Mutations in a minibinder designed against a putative hydrolase from Neisseriaceae

The target was a putative hydrolase from Neisseriaceae.

Target sequence: MTTSITLTVLGCGSSSGCPVINCDCDTCQSNAPQNKRSRCSAWIQSDDASIIIDTGTDFRSQALREKIPRVDAVLYTHPHADHLNGLDDLRAFCYKQQAAIPIYGHRYTLSNIESRFDYAFLQPIKFWDKPVLKAHRLQDAQTVIGLPVQAFEVPHGRWTVSAFRIGNIAWLTDLNDISDEVIAQLQGLDYLFLDCLMDKPYPSHLSVEQSFAFAKRIGAKQTYLIHMTHSLEYHALQARCPENVFVAYDGLKVTSVL

Starting binder sequence: GDEDMVDFIMDFLREVGLEQFSRELVRRYVRMYVPELHSFLGLVYTILKRRGDEEDIRRFKRFMSRYLKKFYGIEFDINDDEYIEIMLFYA

This is the structural model for those sequences.
């Protein structure tokens, strides 16, 4: 008997999403479902675990779309609004589960969350009318709800954010570089989800060509591009992808054996 | 670290007569994420465009080129108007 983990892409868009509010470009007007991108987030599940990576502004609609039945823990990459600001909707899971939800983040990320969402760290009230969270600092390697989680620090412009490897699946968003040391720890992946913002370089993310180069150096069996702006139309980008590199879309699922 | 970037931006603001943007304000944007800082630089660019002085616009483009190279190693063509818009007003 083997333990399988499934990653569902809850959202693969940049901070503005796609369609961008008030944008009339061809990608934003497209009827192709793969061009409709909510903000970056992932759902990791096994028989005994349900873990969210980031609770962005689209978390409620993502949870409804995927019919997420429970949330056992949340991993946070960093506290920027598009990865955090749906946090309040965790209250529905706290209510149904009658339990606090552990969240995991770097010390800085947790401090930011605790400052901005302080009410979520108060004791539960009789009616569970708010999220109830318990903060846990990330370790380089640890078990979260029975699953092996490795966390890495990667640059995001002048900031450092967390990236995650769970078994043989990795989620690397909001980064502009990956050190040789981190690349060495990403060998043997079945699936890599990798930042890919737009064609031209940007200080805090990877360009398309940079993403292709890192995908080759990491060498996962399959690489899926995430965190895309509306400048990256799904079909046009897929046609440019090298072997074993694919464009992600909201609702994409991959399964790996631990 | 942060103070080098603050100095770099303040030197440019002085060059173009925009010292009303205080060092403390600039420091706050430098300490945010890249899109927030670039939105502030986009405000500066918009002000300079409204003045209609082509030399100040050229100064801004050279500033962006030096800024991106110095702090991020990005090569920027100052004649690529589309790229400057993307850089400042990130979609």
């Amino acid at each position: 008997m083997t333990t399988s983990i499934t990653l569902t892409v809850l959202g693969c868009g940049s901070s503005s999403g796609c369609p961008v509010i008030n944008c009339d470009c061809d990608t934003c007007q497209s009827n192709a479902p793969q061009n409709k991108r909510s903000r970056c987030s992932a759902w990791i599940q096994s028989d005994d675990a349900s873990i969210i990576i980031d609770t962005g502004t689209d978390f409620r609609s993502q949870a409804l779309r995927e019919k997420i039945p429970r949330v056992d823990a949340v991993l946070y990459t960093h506290p920027h609004a598009d990865h955090l600001n749906g946090l309040d909707d965790l209250r529905a899971f706290c209510y149904k589960q009658q339990a606090a939800i552990p969240i995991y983040g770097h010390r800085y990320t947790l401090s930011n969350i605790e400052s901005r969402f302080d009410y979520a760290f108060l004791q539960p009230i009789k009616f569970w009318d708010k999220p109830v969270l318990k903060a846990h600092r990330l370790q380089d390697a640890q078990t979260v709800i029975g699953l092996p989680v490795q966390a890495f620090e990667v640059p995001h412009g002048r900031w450092t954010v967390s990236a995650f490897r769970i078994g043989n699946i990795a989620w690397l968003t909001d980064l502009n570089d990956i050190s040789d040391e981190v690349i060495a720890q990403l060998q043997g992946l079945d699936y890599l989800f990798l930042d890919c913002l737009m064609d031209k370089p940007y200080p805090s993310h990877l360009s398309v060509e940079q993403s292709f180069a890192f995908a080759k150096r990491i060498g996962a069996k399959q690489t899926y591009l995430i965190h895309m702006t509306h400048s990256l139309e799904y079909h046009a980008l897929q046609a440019r992808c090298p072997e074993n590199v694919f464009v992600a879309y909201d609702g994409l699922k991959v399964t790996s054996v631990l | 670290g942060d103070e080098d970037m603050v100095d770099f931006i303040m030197d440019f603001l002085r060059e173009v007569g925009l010292e009303q943007f205080s060092r403390e304000l600039v420091r706050r944007y430098v300490r945010m994420y890249v899109p927030e800082l670039h939105s502030f630089l986009g405000l500066v660019y918009t002000i300079l465009k409204r003045r209609g002085d082509e030399e100040d616009i050229r100064r801004f483009k050279r500033f962006m080129s030096r800024y991106l190279k110095k702090f991020y190693g990005i090569e920027f063509d100052i004649n690529d108007d589309e790229y400057i818009e993307i850089m400042l007003f990130y979609a």

All structures and changes in binding described here were computed, and none was measured.

The first mutant changed the binder's aspartate 80 to tryptophan and alanine 91 to serine, and was predicted to bind far more weakly than the starting design, which remained the reference. Loop residue Asp80 had formed a salt bridge with the target's Lys200, while the terminal Ala91 had grazed the target's Ser14, Ser16 and Thr229. Tryptophan cannot supply that negative charge, but the mutant could not be placed reliably on the target, so the cause remained uncertain.

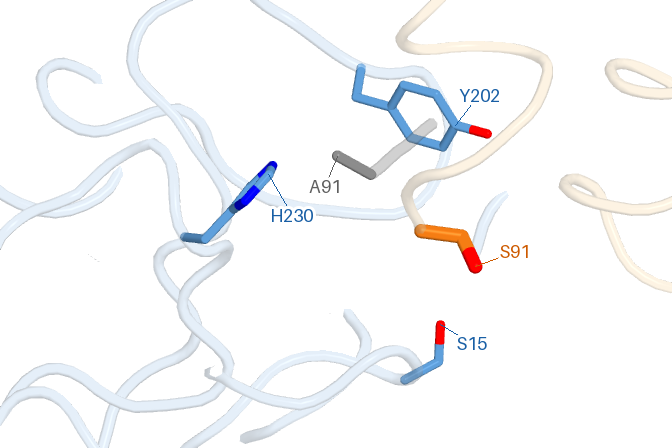
Alanine 91 to serine, with the mutant laid onto the earlier pose near target Ser15, Tyr202 and His230; old side chains are gray, new ones orange and target residues blue. In every panel, a dashed line is a polar contact in that particular model; the text counts only contacts that most of the models share.

Changing tyrosine 33 to phenylalanine and proline 35 to glutamate was predicted to boost binding, and this mutant became the reference. In its loop, Phe33 kept the tyrosine's contacts with target His78, His80, His156 and Trp159 and also reached Pro79. In helix 3, Pro35 had only brushed target Tyr202, whereas Glu35 lay against it and hydrogen-bonded to Ser204 and His205. The binder's His38 also gained a hydrogen bond to that tyrosine, although its Tyr72 lost touch with target Gly157 and Arg158. Both a less polar ring and the new hydrogen bonds could have helped.

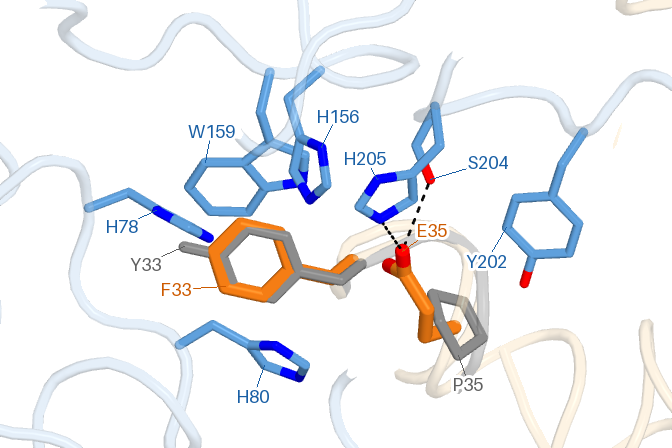
Tyrosine 33 to phenylalanine and proline 35 to glutamate, with target His78, His80, His156, Trp159, Tyr202, Ser204 and His205.

With valine 34 changed to isoleucine, the modelled interaction got weaker, and the reference was kept. Either side chain rested on the target's Pro203, but in the mutant the neighbouring Glu35 no longer lay against target Tyr202. The extra carbon may have nudged helix 3 out of a close fit.

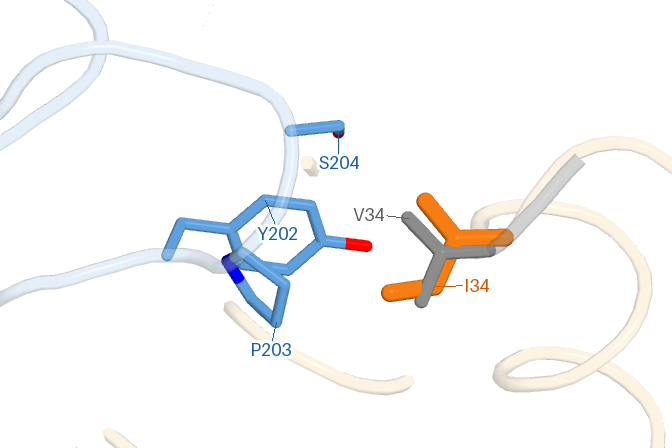
Valine 34 to isoleucine beside target Tyr202, Pro203 and Ser204.

Mutating phenylalanine 33 to asparagine and glutamate 35 to alanine was predicted to be severely damaging. Asn33 hydrogen-bonded to the target backbone at His156 and Arg158 and still met Trp159, but it gave up the ring's contacts with His78, Pro79 and His80. Ala35 could not hydrogen-bond to target Ser204 or His205 and scarcely reached Tyr202. The new backbone bonds apparently did not offset these losses, and the pair was discarded.

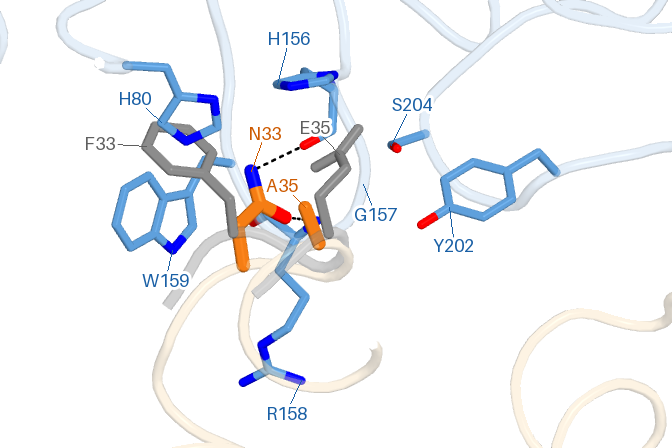
Phenylalanine 33 to asparagine and glutamate 35 to alanine, with target His80, His156, Arg158, Trp159, Tyr202 and Ser204.

A mutant combining glutamate 36 to leucine with tyrosine 90 to histidine was predicted to bind more weakly and was set aside. Leu36 still touched the target's His80 but lacked the glutamate's hydrogen bond to it. In helix 5, His90 traded the tyrosine's contacts with target Val20 and His230 for hydrogen bonds to Ser14 and Ser16. The binder's Glu35 also came close to target Asp174, a potentially repulsive pairing, so several explanations were possible.

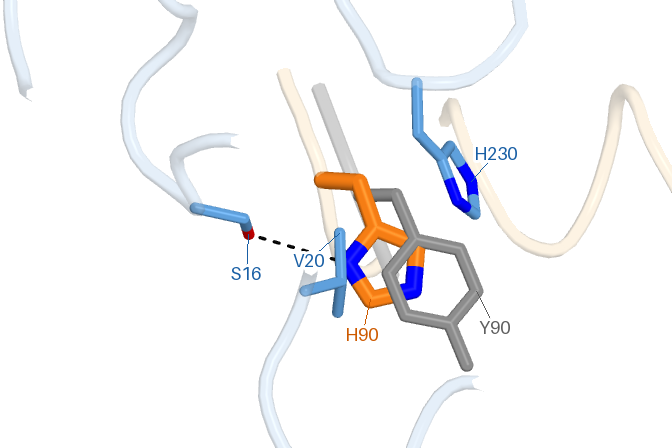
Tyrosine 90 to histidine near target Ser16, Val20 and His230.

The mutations valine 34 to alanine and isoleucine 74 to threonine were together predicted to diminish binding greatly, and were not retained. Ala34 lost the valine's contact with target Pro203. Loop residue Ile74 had spanned target Pro201, Tyr202 and Pro203, whereas the smaller, more polar Thr74 reached only Pro201. Both mutations withdrew hydrocarbon from the same row of rings, which probably needed nonpolar cover.

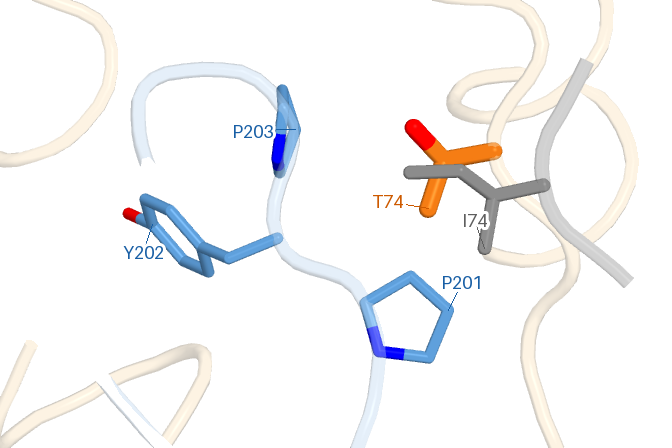
Isoleucine 74 to threonine beside target Pro201, Tyr202 and Pro203.

When phenylalanine 33 to alanine was paired with glutamate 36 to leucine, the modelled interaction became much weaker, leaving the reference unchanged. Of the target residues that had surrounded Phe33, the alanine touched only His80. Leu36 lost the hydrogen bond to that histidine and this time had no lasting contact with the target. The pair thus left the histidine-rich patch largely uncovered, a likely source of the decline.

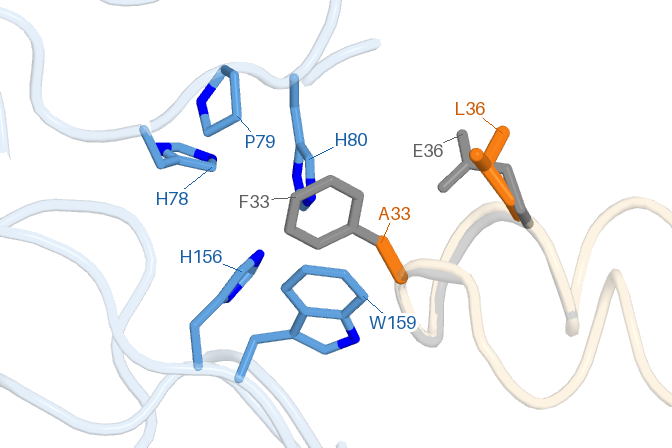
Phenylalanine 33 to alanine and glutamate 36 to leucine, with target His78, Pro79, His80, His156 and Trp159.

Changing glutamate 82 to lysine and isoleucine 84 to leucine was predicted to be advantageous, and the mutant became the new reference. Neither position in helix 5 touched the target consistently before or after, so the contacts did not explain the gain. An indirect effect was conceivable, since leucine favors helices more than isoleucine does and the lysine reversed a charge in an acidic stretch of the binder.

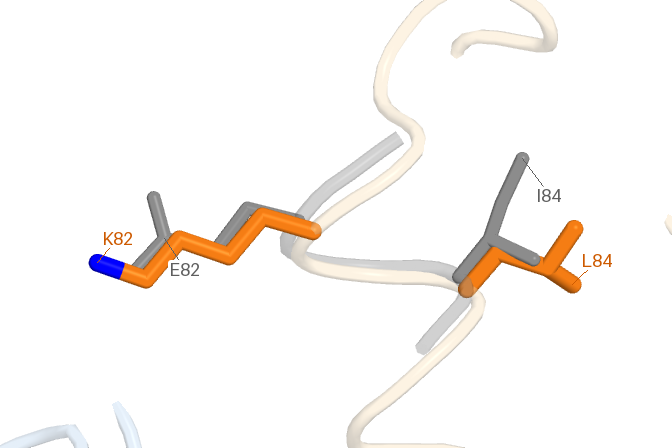
Glutamate 82 to lysine and isoleucine 84 to leucine, with no target residue close enough to be drawn.

The mutation of tyrosine 83 to phenylalanine was predicted to diminish binding and was not carried forward. The ring in helix 5 stayed against target Met198 and Lys200, but without its hydroxyl it lost the hydrogen bond to the backbone of Pro201, along with its other contact with that proline. The binder's Val34 also parted from target Tyr202. The hydroxyl therefore appeared to help fix the binder against this loop.

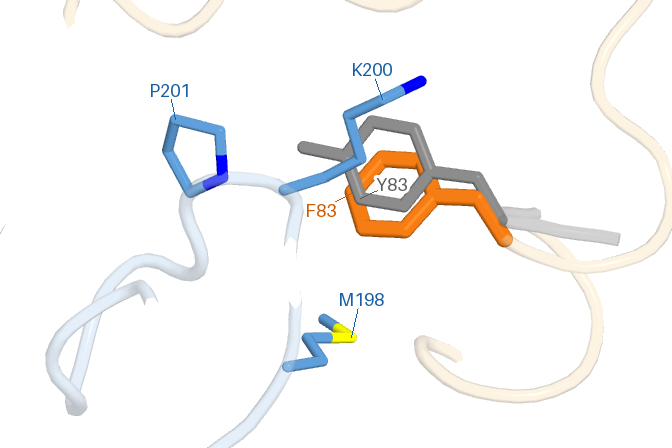
Tyrosine 83 to phenylalanine beside target Met198, Lys200 and Pro201.

With isoleucine 86 changed to glutamate, the binder was predicted to bind more tightly, and this mutant took over as the reference. Ile86, in helix 5, had rested against the target's Met198, whereas Glu86 only skimmed Met198, Thr229, His230 and Ser231. A charged side chain may have suited this partly polar edge of the site, but no new hydrogen bond or salt bridge accounted for the result.

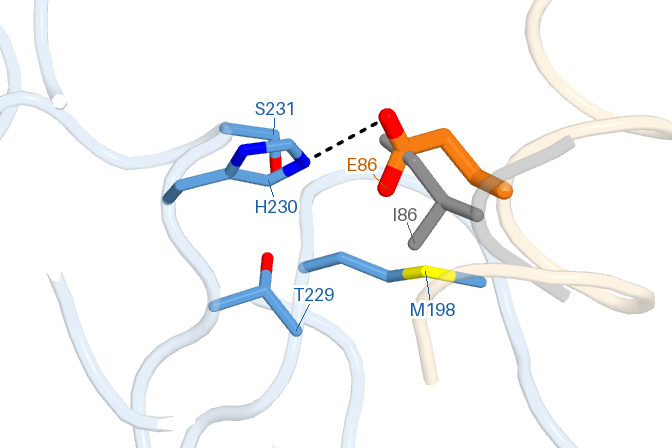
Isoleucine 86 to glutamate near target Met198, Thr229, His230 and Ser231.

Mutating phenylalanine 33 to aspartate was predicted to be damaging, so the phenylalanine stayed. Asp33 hydrogen-bonded to target His80 and still touched Trp159, but no longer reached His78, Pro79 or His156. Nearby, the binder's Val34 lost contact with target Tyr202, and its Glu36 sat less closely against His80. This single mutation suggested that broad coverage by a ring was worth more here than an added hydrogen bond.

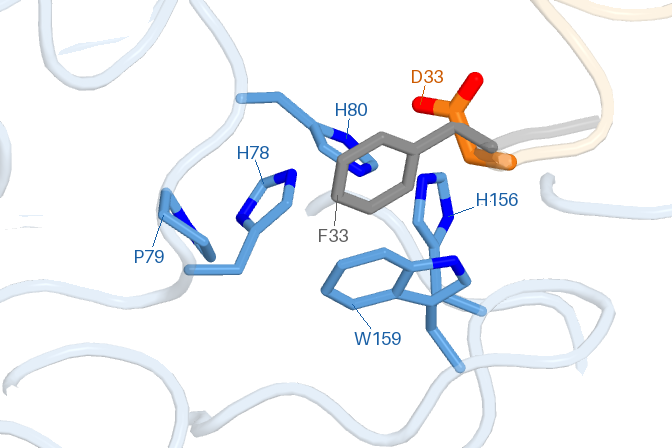
Phenylalanine 33 to aspartate among target His78, Pro79, His80, His156 and Trp159.

Changing aspartate 2 to serine left the modelled interaction essentially unchanged, and the reference stood. Asp2, in helix 1, had formed a salt bridge with the target's Arg158, which the serine only brushed. The bridge evidently contributed little, perhaps because water competed for charges at this end of the binder.

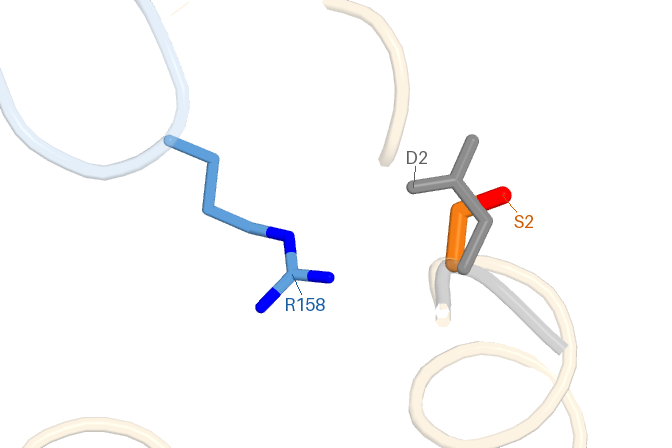
Aspartate 2 to serine near target Arg158.

A mutant carrying valine 30 to phenylalanine and glutamate 86 to valine was predicted to bind much more weakly and was dropped. In helix 2, Val30 had hardly reached target Arg158, whereas Phe30 lay against it and formed a backbone hydrogen bond, while the binder's Met5 lost its contact with that arginine. Val86 made closer contact with target Met198 and Thr229 than the glutamate had. The added contacts did not explain the decline, although a nonpolar residue at position 86 had also fared worse than glutamate earlier.

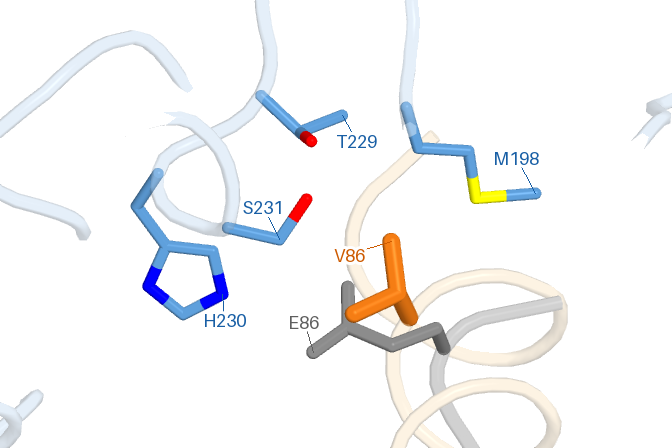
Glutamate 86 to valine near target Met198, Thr229, His230 and Ser231.

The combination of phenylalanine 33 to arginine and glutamate 36 to alanine was predicted to diminish binding sharply, and it was not adopted. Arg33 formed a salt bridge with the target's Asp82, but of the ring's former partners it retained only His80. Ala36 lost the glutamate's hydrogen bond to that histidine and fell out of contact. The new charge pair seemed a poor substitute for what the two original side chains had provided.

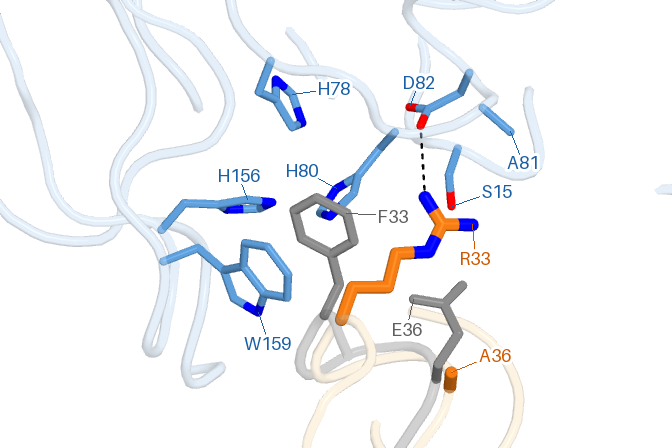
Phenylalanine 33 to arginine and glutamate 36 to alanine, with target His78, His80, Asp82, His156 and Trp159.

After glutamate 35 was changed to proline and glutamate 36 to aspartate, the modelled interaction was far weaker, and both glutamates were kept. Neither new residue held a contact with the target, so their hydrogen bonds to Ser204, His205 and His80 disappeared. The binder's Val34 moved from target Tyr202 and Pro203 to His80, and its His38 drew away from Tyr202, suggesting that helix 3 had shifted. Proline has no polar group to offer there, and aspartate may have been too short.

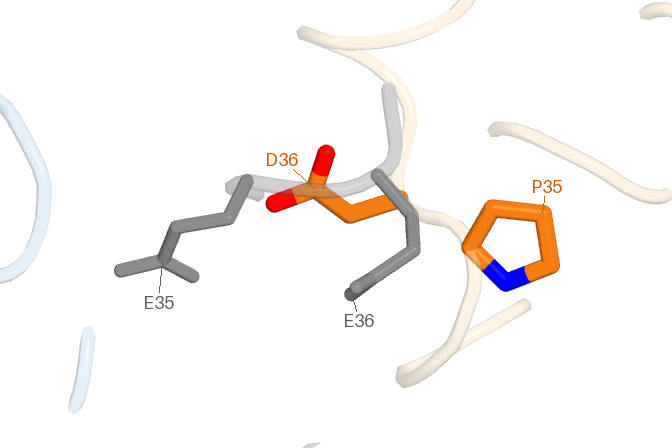
Glutamate 35 to proline and glutamate 36 to aspartate, with the old binder laid onto the new pose and no target residue close enough to be drawn.

The mutation of methionine 87 to isoleucine was predicted to be tolerated, with no clear gain, so the reference was retained. Both side chains lay against the target's Tyr202 from helix 5, and the neighbouring Glu86 moved closer to target Met198. Either nonpolar shape appeared adequate for covering the tyrosine.

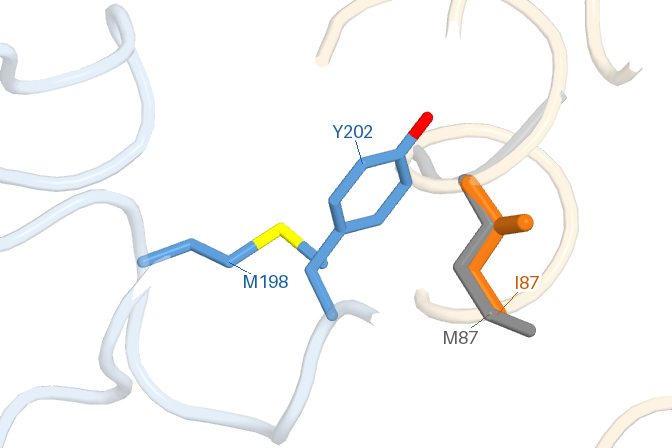
Methionine 87 to isoleucine beside target Met198 and Tyr202.

Changing aspartate 2 to asparagine and aspartate 80 to glutamate was predicted to make little difference to binding, and the reference was kept. Asn2 replaced the salt bridge to target Arg158 with a hydrogen bond, consistent with the charge there being dispensable. Glu80 preserved the salt bridge with target Lys200 despite its greater length.

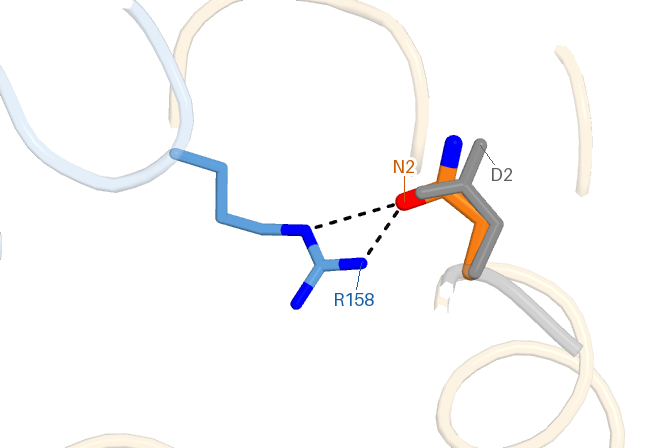
Aspartate 2 to asparagine near target Arg158.

The best design overall carried tyrosine 33 to phenylalanine, proline 35 to glutamate, glutamate 82 to lysine, isoleucine 84 to leucine and isoleucine 86 to glutamate. It was predicted to bind far more tightly than the starting design, and its interface was modelled with confidence.

Final binder sequence: GDEDMVDFIMDFLREVGLEQFSRELVRRYVRMFVEELHSFLGLVYTILKRRGDEEDIRRFKRFMSRYLKKFYGIEFDINDDKYLEEMLFYA

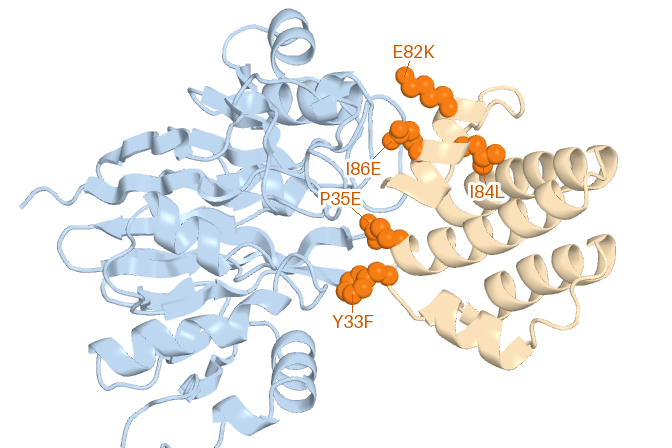
The whole final complex, with the target in pale blue, the binder in pale orange and the side chains that differ from the start as orange spheres.

Overall, the predictions favored a binder that covered two patches of the target. At the patch formed by His78, Pro79, His80, His156 and Trp159, they favored an aromatic ring at binder position 33, with Glu36 hydrogen-bonded to His80. Along the target loop from Met198 to His205, they favored valine at binder position 34, nonpolar side chains at 74 and 87, Glu35 reaching Ser204 and His205, and Tyr83 with its hydroxyl on the Pro201 backbone. Either acidic residue served at position 80, opposite target Lys200, while position 2 needed no charge. Glu86 and the pair Lys82 and Leu84 were favored for reasons the contacts left open.

The predictions argued against small or charged replacements for the binder's Phe33, extra bulk at position 34 and removal of the Tyr83 hydroxyl. On the less direct evidence of double mutants, they also disfavored replacing Glu35 or Glu36, shrinking positions 34 and 74, and putting tryptophan at position 80. New hydrogen bonds or salt bridges did not make up for lost coverage of the target's rings.